The target is the DUF192 domain-containing protein from Acidobacteriota bacterium.

Target sequence: MELPPPSAFAPPPLYAINQTRQVFLATDVRKADGFFRRLCGLLATPAREFGFGHGLWIQPSRGVHMLGMRYPIDAVYVDEHNRVVHIEPQLQPWRLGAICKAAVSVLELPAGAVAATETQVGDEICFWCAAG

Starting antibody Fv, numbered sequentially along each chain: VH: EVKLLESGPGLVAPSESLSITCTISGFSLSNHQISWIRQPPGKGLEWLGVIGSSGKTYFNSLFKSRLSITRDNSKSQVFLEMDSLQTDDTAMYYCAKGGYYSNIKYWGQGTSVTVSS VL: EIVMTQSPKFMSTSIGDRVNITCKATQNVNNLVTWYQQKPGQSPQALIFLTSHRYTGVPARFTGSGSGTDFTLTINNVKSEDLADYFCLQSYNYPFTFGSGTKLEIK

Predicted structure:
């Protein structure tokens, strides 16, 4: 897959790419790396604003919770080597995803994205900033 | 180094079947989706369908009843079958790397298929 | 099915001109639009992905823009080697659909 050119702008939109399968997982990724952002996750985001193409990358994280959520999501757990170590497809509101000791981050995607991209455990993920 | 190459019969009689082989190199077929596209002479492009890495397929509804797409990862090959050809199925047939949520950048050079009546 | 309505179908232009080619989708495609150039006798060559990002090796005079349902390929400072057919593709949802194409001729 051809990748977007690097960007010097901050904060640029991020891409999440399944490098193993050469498909996008998301073309507009928001990063949650502060305490408050990680705690809130998608709670303030209505379903209409989290469709295919969007993603939330929570770092650091070993798990995900859906407490207070109003719609399902797909959760992709990524280790320090950018490999998928666990997947929670169609994680329902008011459920807890697994805690995965190997994971260092979780990428949250609209429900169905993992199935549509055929993303599997062991796949390599790439996070890139968009140019311009 | 990514290459796709279509190989087909060239000429097909009406009502007969078409079989085209797409041979790939420069990437591992086992992890990738392959789309099929055709282009009738002097006309636009038509997406025919796709086969995913699992073997799951999706077909354009216009061709759905006549199409079959299969893959053999050990041979790095993808196969397109189309039944009941008519003269308006005359086209250049392409395989391309990619499917859902991907860029379709790499195309084969195409193979010409003529359905003569 | 998502329809990509492309215009114009045919354009004759002079070297140095600016050309705009548009595609309109019947629904939002999350910018998953690719623009292709197809020179006579060749397979399509990708120019622009994700609406606005040029592939490596594509001259800067090719730019893509748009969002939602409206997308534009702009060719600035048209050159003789730009004689080709141009078309868009949405890859957001199956079936993938192409614009009908634009034949660009150079006077």
């Amino acid at each position: 897959m051809e990748l977007p050119p690097p960007s010097a702008f901050a904060p640029p939109p991020l891409y999440a790419i399944n490098q193993t399968r050469q498909v996008f997982l998301a073309t507009d990724v928001r990063k949650a790396d502060g305490f408050f952002r990680r705690l809130c996750g998608l709670l303030a985001t209505p379903a209409r604003e989290f469709g295919f193409g969007h993603g939330l990358w929570i770092q650091p994280s070993r798990g995900v919770h859906m407490l207070g959520m109003r719609y399902p999501i797909d959760a992709v757990y990524v280790d320090e080597h950018n490999r998928v170590v666990h997947i929670e497809p169609q994680l329902q509101p008011w459920r807890l995803g697994a805690i995965c000791k190997a994971a260092v981050s979780v990428l949250e995607l609209p429900a169905g994205a993992v199935a549509a991209t055929e993303t599997q455990v062991g796949d390599e993920i790439c996070f890139w900033c968009a140019a311009g | 180094e990514v290459k796709l190459l279509e190989s087909g019969p060239g000429l097909v009689a009406p009502s007969e079947s078409l079989s085209i082989t797409c041979t790939i190199s420069g990437f591992s077929l086992s992890n990738h989706q392959i789309s099929w596209i055709r282009q009738p002479p002097g006309k636009g492009l038509e997406w025919l369908g796709v086969i995913g890495s699992s073997g799951k397929t999706y077909f354009n509804s216009l061709f759905k009843s006549r199409l079959s797409i299969t893959r053999d990862n050990s041979k790095s090959q993808v196969f397109l079958e189309m039944d009941s050809l008519q003269t308006d199925d005359t086209a250049m047939y392409y395989c391309a790397k990619g499917g859902y949520y991907s860029n379709i950048k790499y195309w084969g050079q195409g193979t010409s298929v003529t359905v003569s009546s | 099915e998502i329809v990509m309505t492309q215009s114009p179908k045919f354009m004759s232009t002079s070297i140095g001109d600016r050309v705009n080619i548009t595609c309109k989708a019947t629904q939002n495609v999350n910018n998953l639009v690719t623009w292709y150039q197809q020179k006579p006798g060749q397979s399509p060559q990708a120019l622009i992905f994700l609406t606005s990002h040029r592939y490596t090796g594509v001259p800067a005079r090719f730019t893509g823009s748009g969002s939602g349902t409206d997308f534009t390929l702009t060719i600035n400072n048209v050159k003789s080697e730009d004689l080709a057919d141009y078309f868009c593709l949405q890859s957001y949802n199956y079936p993938f659909t192409f614009g009908s194409g634009t034949k660009l001729e150079i006077k």

Every gain, loss and neutral result described here is a computational estimate rather than a measurement, as is every structure.

## Variant 1

What happens on changing light-chain histidine 53 to valine, in CDR-L2?

The substitution is predicted to be deleterious, and the starting design remains the incumbent, the best so far. The histidine rests against target Pro4 and hydrogen-bonds to target Tyr15. Valine's side chain cannot hydrogen-bond, but without a reliable model of this complex the cause is uncertain.

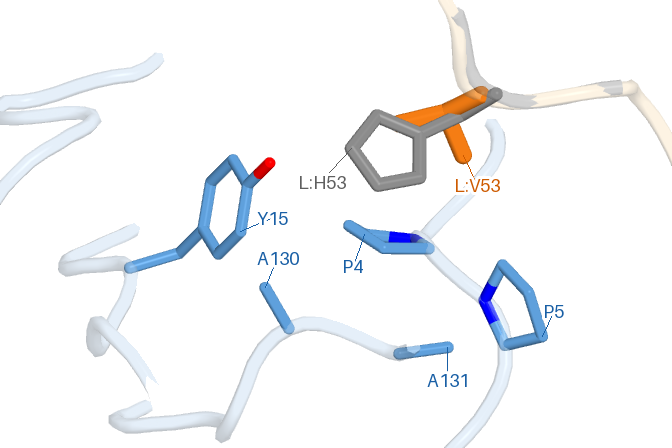
Light-chain histidine 53 (gray) to valine (orange), overlaid on the incumbent's pose, with target Pro4 and Tyr15 (blue). These views use one predicted model apiece and draw its polar contacts as dashes; only those that persist from model to model count as bonds in the text.

## Variant 2

How does heavy-chain glutamine 33 to threonine, in CDR-H1, fare?

Computed binding goes down sharply, and the incumbent stays. The glutamine hydrogen-bonds to target Glu118. Threonine may be too short to reach that carboxylate, though the variant cannot be confidently placed.

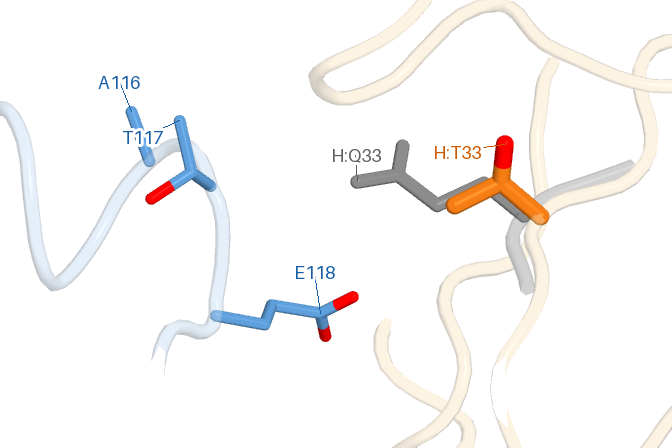
Heavy-chain glutamine 33 to threonine, overlaid on the incumbent's pose near target Glu118.

## Variant 3

What about heavy-chain histidine 32 to tryptophan in CDR-H1, with heavy-chain glycine 52 to valine in CDR-H2?

The pair is computed to be unfavorable and is dropped. The histidine lies against target Arg21 and Gln22, whereas tryptophan, in a different binding pose, packs against and hydrogen-bonds to target Glu118. Glycine grazes that glutamate, and valine makes no lasting contact. The added bulk may disturb the original fit.

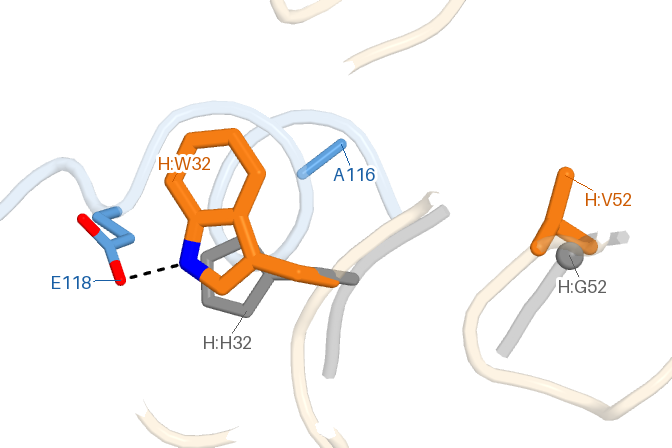
Heavy-chain histidine 32 to tryptophan and glycine 52 to valine near target Ala116 and Glu118, with the incumbent overlaid on the new pose.

## Variant 4

What follows from heavy-chain histidine 32 to asparagine plus heavy-chain lysine 97 to histidine, at the start of CDR-H3?

The predicted effect is negative, so neither is kept. Both original residues meet target Gln22, the lysine only faintly. Shorter side chains might loosen this patch, but no dependable pose shows it.

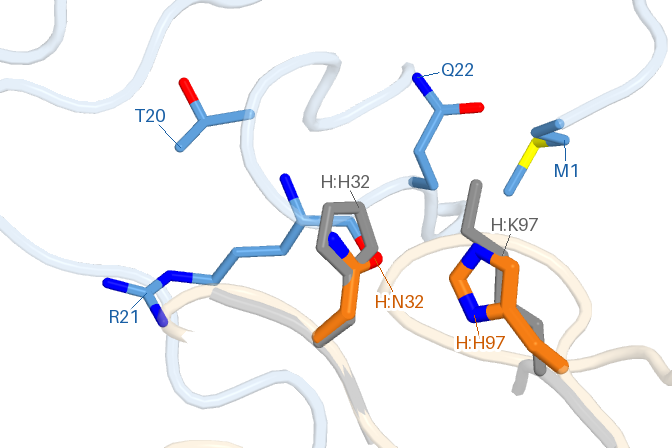
Heavy-chain histidine 32 to asparagine and lysine 97 to histidine, overlaid on the incumbent's pose near target Arg21 and Gln22.

## Variant 5

How do heavy-chain tyrosine 101 to phenylalanine (CDR-H3) and light-chain asparagine 30 to leucine (CDR-L1) fare together?

Computed binding goes up, making this the incumbent. Phenylalanine retains tyrosine's packing and backbone-to-backbone hydrogen bond with target Phe24, adding contact with target Leu25 and Gly53. Asparagine's hydrogen bond to the target Phe52 backbone disappears, but light-chain Tyr92 now makes one. Leucine lies against target Gly53 and His54 while its backbone bonds to target Thr27. This patch seems to suit nonpolar side chains, although neither substitution can be credited alone.

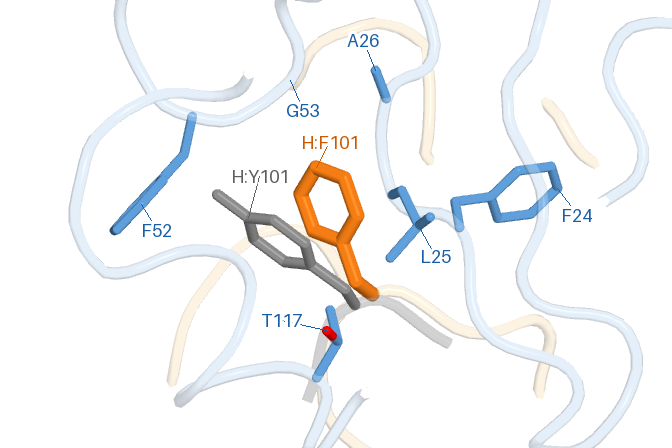
Heavy-chain tyrosine 101 to phenylalanine, with target Phe24, Leu25 and Gly53.

## Variant 6

What does light-chain histidine 53 to isoleucine do?

It is predicted to be neutral and is not adopted. In this incumbent the histidine only brushes target Tyr15, while isoleucine settles against target Trp128, perhaps compensating for what little is lost.

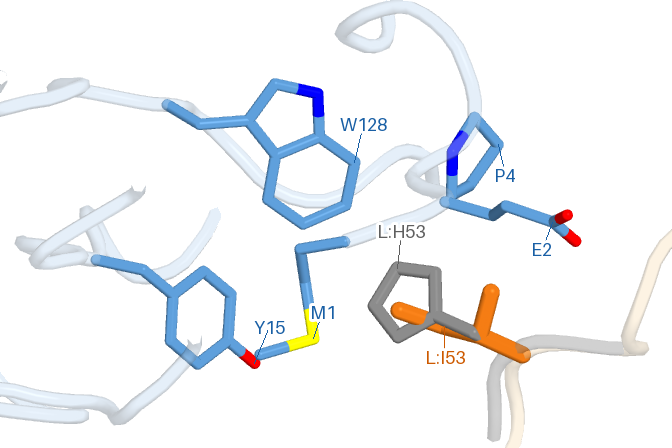
Light-chain histidine 53 to isoleucine, with target Tyr15 and Trp128.

## Variant 7

What comes of heavy-chain asparagine 31 to tyrosine (CDR-H1) with heavy-chain asparagine 103 to leucine (CDR-H3)?

The pair is predicted to be beneficial, and both carry forward. Tyrosine keeps the contact with target Thr20 and reaches target Arg21. Leucine keeps target Phe24 and adds target Ala131. Larger, less polar side chains plausibly cover these surfaces better, though their separate contributions are unknown.

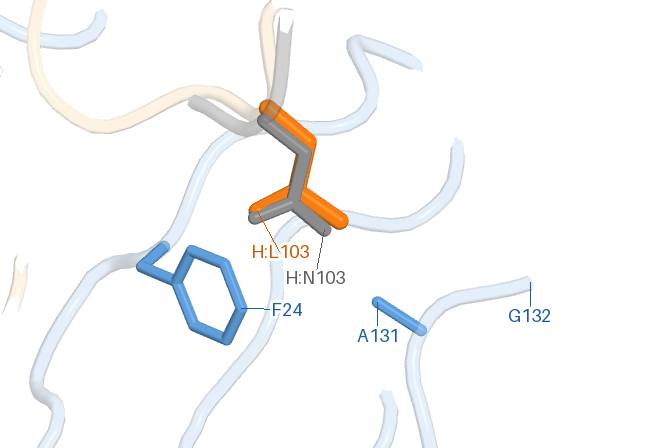
Heavy-chain asparagine 103 to leucine, with target Phe24 and Ala131.

## Variant 8

And heavy-chain tyrosine 31 to isoleucine with heavy-chain leucine 103 to phenylalanine?

Computed binding is about level, so the incumbent stands. Isoleucine, like tyrosine, meets target Thr20 and Arg21. Phenylalanine stays on target Phe24 and trades target Ala131 for Ile17 and Gln22. Both positions appear to accept different hydrophobic shapes.

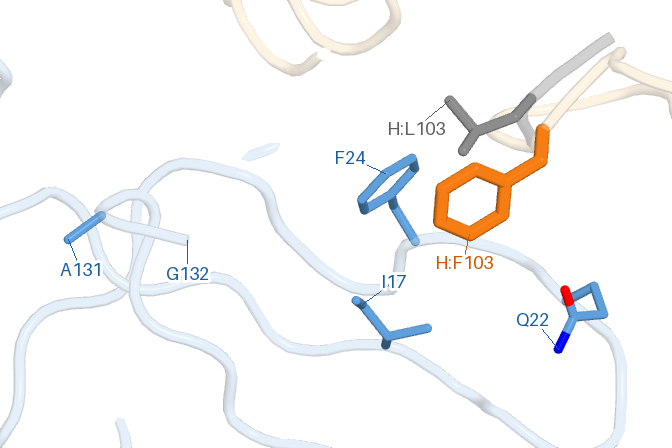
Heavy-chain leucine 103 to phenylalanine, with target Ile17, Gln22 and Phe24.

## Variant 9

What is the effect of heavy-chain serine 30 to threonine, in CDR-H1?

The prediction is neutral, and serine stays. It hardly reaches target Arg21, and threonine has no persistent contact, suggesting a peripheral position.

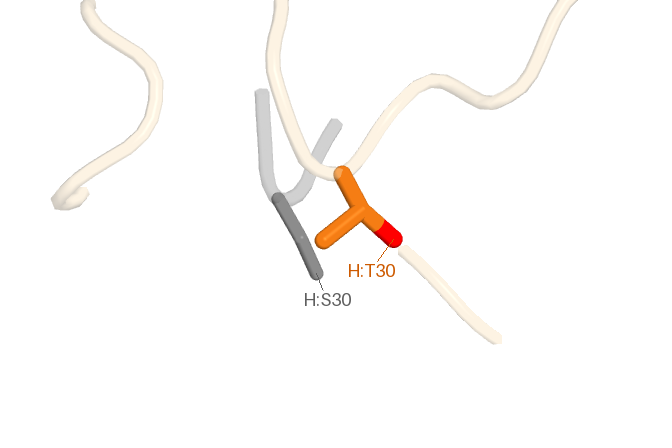
Heavy-chain serine 30 to threonine, with no target residue close enough to draw.

## Variant 10

What if heavy-chain serine 54 to tyrosine, in CDR-H2, accompanies heavy-chain phenylalanine 101 to valine?

The pair is computed to be strongly unfavorable and is discarded. Serine hydrogen-bonds to target Glu118 through both backbone and side chain, while phenylalanine covers target Phe24 and Gly53. Tyrosine may crowd the first site, or valine underfill the second, but no trustworthy pose settles this.

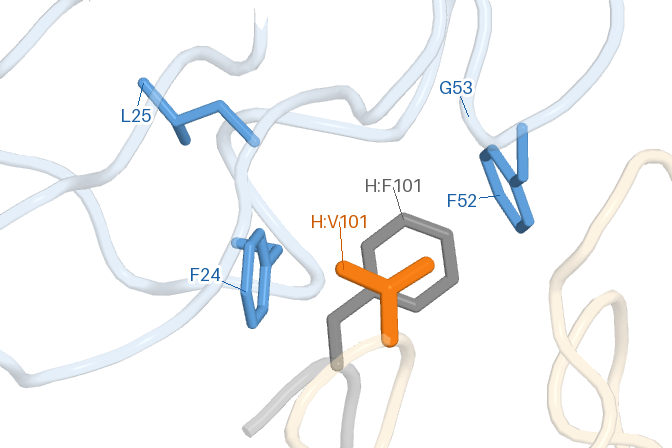
Heavy-chain phenylalanine 101 to valine, with target Phe24 and Gly53.

## Variant 11

How about heavy-chain tyrosine 31 to lysine and heavy-chain histidine 32 to arginine?

Together they are predicted to be neutral, leaving the incumbent in place. Lysine keeps target Thr20 but loses target Arg21. Arginine stays against target Gln22 and hydrogen-bonds to the target backbone at Thr20, where histidine uses Arg21. Elsewhere, heavy-chain Phe101 gains contact with target Ala26, and light-chain His53 loses a hydrogen bond to target Tyr15. These exchanges may roughly cancel.

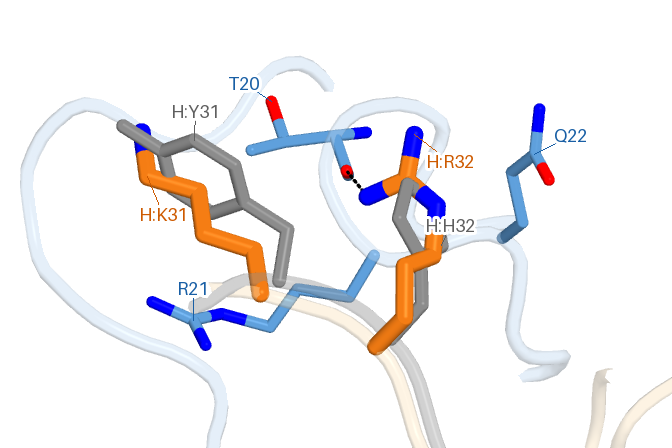
Heavy-chain tyrosine 31 to lysine and histidine 32 to arginine, with target Thr20, Arg21 and Gln22.

## Variant 12

What does heavy-chain tyrosine 100 to leucine do in CDR-H3?

Computed binding barely moves, and tyrosine is retained. It rests on target Ala116 and Thr117, whereas leucine only skims target Val23 and Ala116. Heavy-chain Phe101 picks up target Thr117, possibly compensating, although it loses target Gly53 and heavy-chain Tyr31 loses target Arg21.

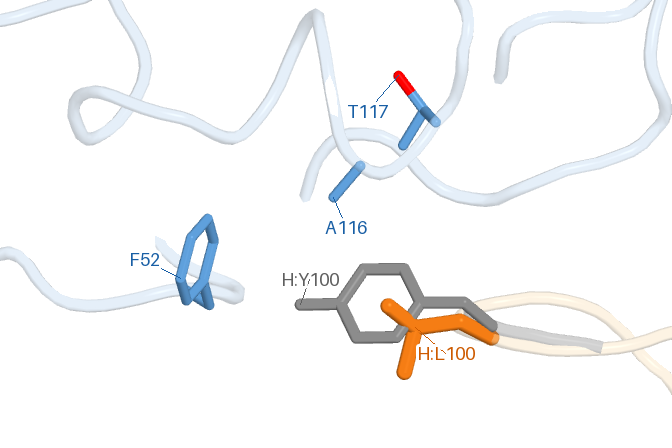
Heavy-chain tyrosine 100 to leucine, with target Ala116 and Thr117.

## Variant 13

How does heavy-chain glycine 52 to arginine fare?

The predicted effect is positive, and this becomes the incumbent. Glycine scarcely meets target Glu118, while arginine lies against it and hydrogen-bonds to the target Ala116 backbone. Its reach, and perhaps its positive charge near the glutamate, apparently outweigh the contacts lost between heavy-chain Tyr31 and target Arg21 and between heavy-chain Tyr100 and target Thr117.

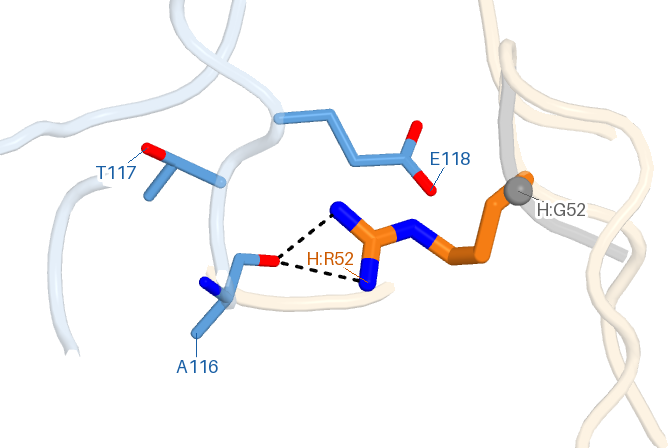
Heavy-chain glycine 52 to arginine, with target Ala116 and Glu118.

## Variant 14

What follows from heavy-chain tyrosine 100 to valine and heavy-chain serine 102 to histidine, both in CDR-H3?

Computed binding goes down steeply, so neither is kept. Valine reduces tyrosine's packing against target Ala116 to a glancing touch. Histidine presses on target Val23, where serine only brushes target residues 22 to 24, and heavy-chain Phe101 loses target Gly53. Bulk beside this target strand may unsettle the loop, but either substitution could be responsible.

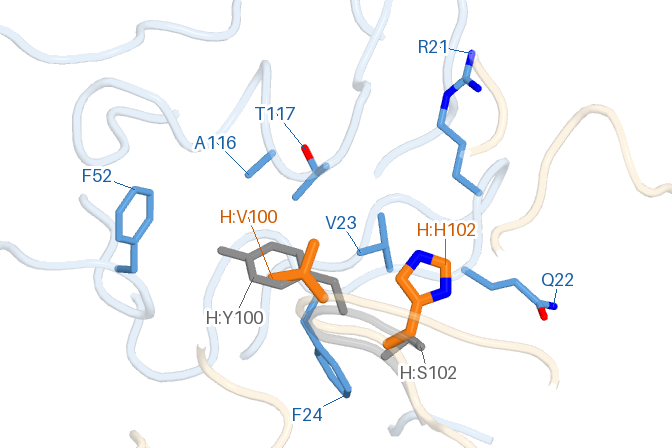
Heavy-chain tyrosine 100 to valine and serine 102 to histidine, with target Val23, Phe24 and Ala116.

## Variant 15

What about heavy-chain phenylalanine 101 to proline with heavy-chain leucine 103 to glutamate?

The pair is predicted to be highly deleterious, and the incumbent holds. Both original side chains pack against target Phe24. Removing an aromatic ring and bringing a charge to that nonpolar surface could each be costly, though the variant has no reliable pose.

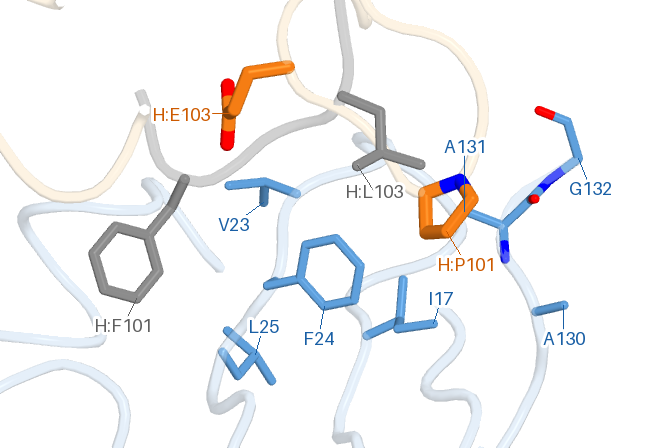
Heavy-chain phenylalanine 101 to proline and leucine 103 to glutamate, overlaid on the incumbent's pose near target Phe24.

## Variant 16

What happens when heavy-chain histidine 32 to arginine joins heavy-chain phenylalanine 101 to proline?

The predicted effect is strongly negative, and both are dropped. Proline preserves the backbone hydrogen bond with target Phe24, but packs against target Val23 and Thr117 instead of Phe24, Phe52 and Gly53. The new arginine keeps target Gln22 and exchanges contact with target Arg21 for a bond to the target Thr20 backbone. Gains elsewhere, including a salt bridge from heavy-chain Arg52 to target Glu118, do not rescue the pair. Since heavy-chain Arg32 is tolerated in variant 11, proline is the likelier cause.

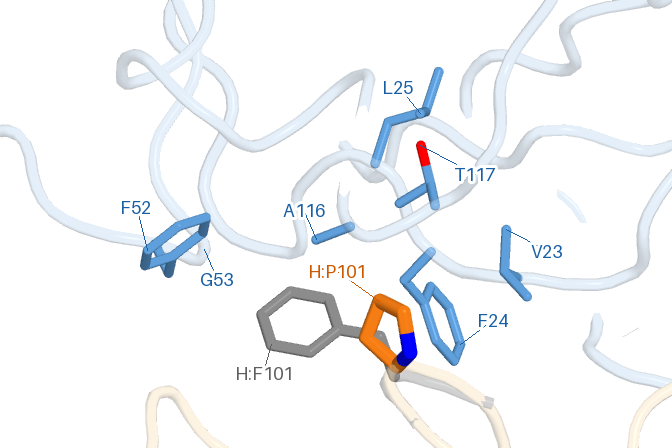
Heavy-chain phenylalanine 101 to proline, with target Val23, Phe24, Phe52 and Thr117.

## Variant 17

What does heavy-chain arginine 52 to valine do?

It is computed to be unfavorable, so arginine stays. Valine still contacts target Glu118 but lacks the hydrogen bond to the target Ala116 backbone, suggesting that packing alone does not explain arginine's advantage.

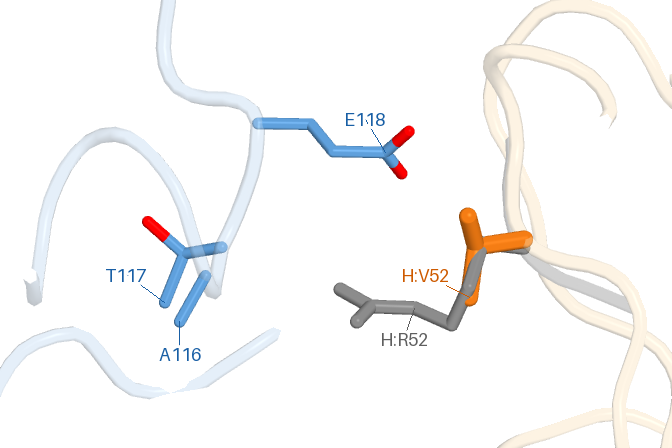
Heavy-chain arginine 52 to valine, with target Ala116 and Glu118.

## What the predictions favor

The best design is variant 13, predicted to bind far better than the start. It carries heavy-chain Tyr31, Arg52, Phe101 and Leu103 with light-chain Leu30, and its interface is modelled with confidence.

Final sequence: VH: EVKLLESGPGLVAPSESLSITCTISGFSLSYHQISWIRQPPGKGLEWLGVIRSSGKTYFNSLFKSRLSITRDNSKSQVFLEMDSLQTDDTAMYYCAKGGYFSLIKYWGQGTSVTVSS VL: EIVMTQSPKFMSTSIGDRVNITCKATQNVLNLVTWYQQKPGQSPQALIFLTSHRYTGVPARFTGSGSGTDFTLTINNVKSEDLADYFCLQSYNYPFTFGSGTKLEIK

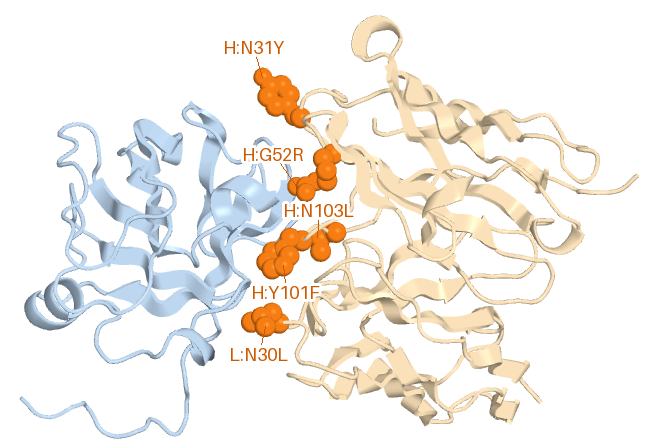
The final complex, with the target pale blue, the binder pale orange and side chains differing from the start as orange spheres.

Around target Phe24, Phe52 and Gly53, the predictions favor hydrophobic cover: an aromatic ring at heavy-chain 101, whose backbone bonds to the target strand, leucine or phenylalanine at heavy-chain 103, and leucine at light-chain 30. These preferences come from paired substitutions. Light-chain Leu32, Leu50 and Tyr92 complete the patch, and light-chain His53 bonds to target Tyr15.

Around target Ala116 and Glu118, they favor hydrogen-bond donors: a long arginine at heavy-chain 52 beside the small heavy-chain Ser53 and Ser54. Heavy-chain 31 and 32 cover target Thr20 to Gln22 and tolerate some variation.

The single substitutions to avoid are heavy-chain glutamine 33 to threonine, heavy-chain arginine 52 to valine and light-chain histidine 53 to valine. On evidence from pairs only, the predictions also disfavor heavy-chain variants with proline or valine at 101, glutamate at 103, bulky rings at 54 or 102, and tryptophan or asparagine at 32.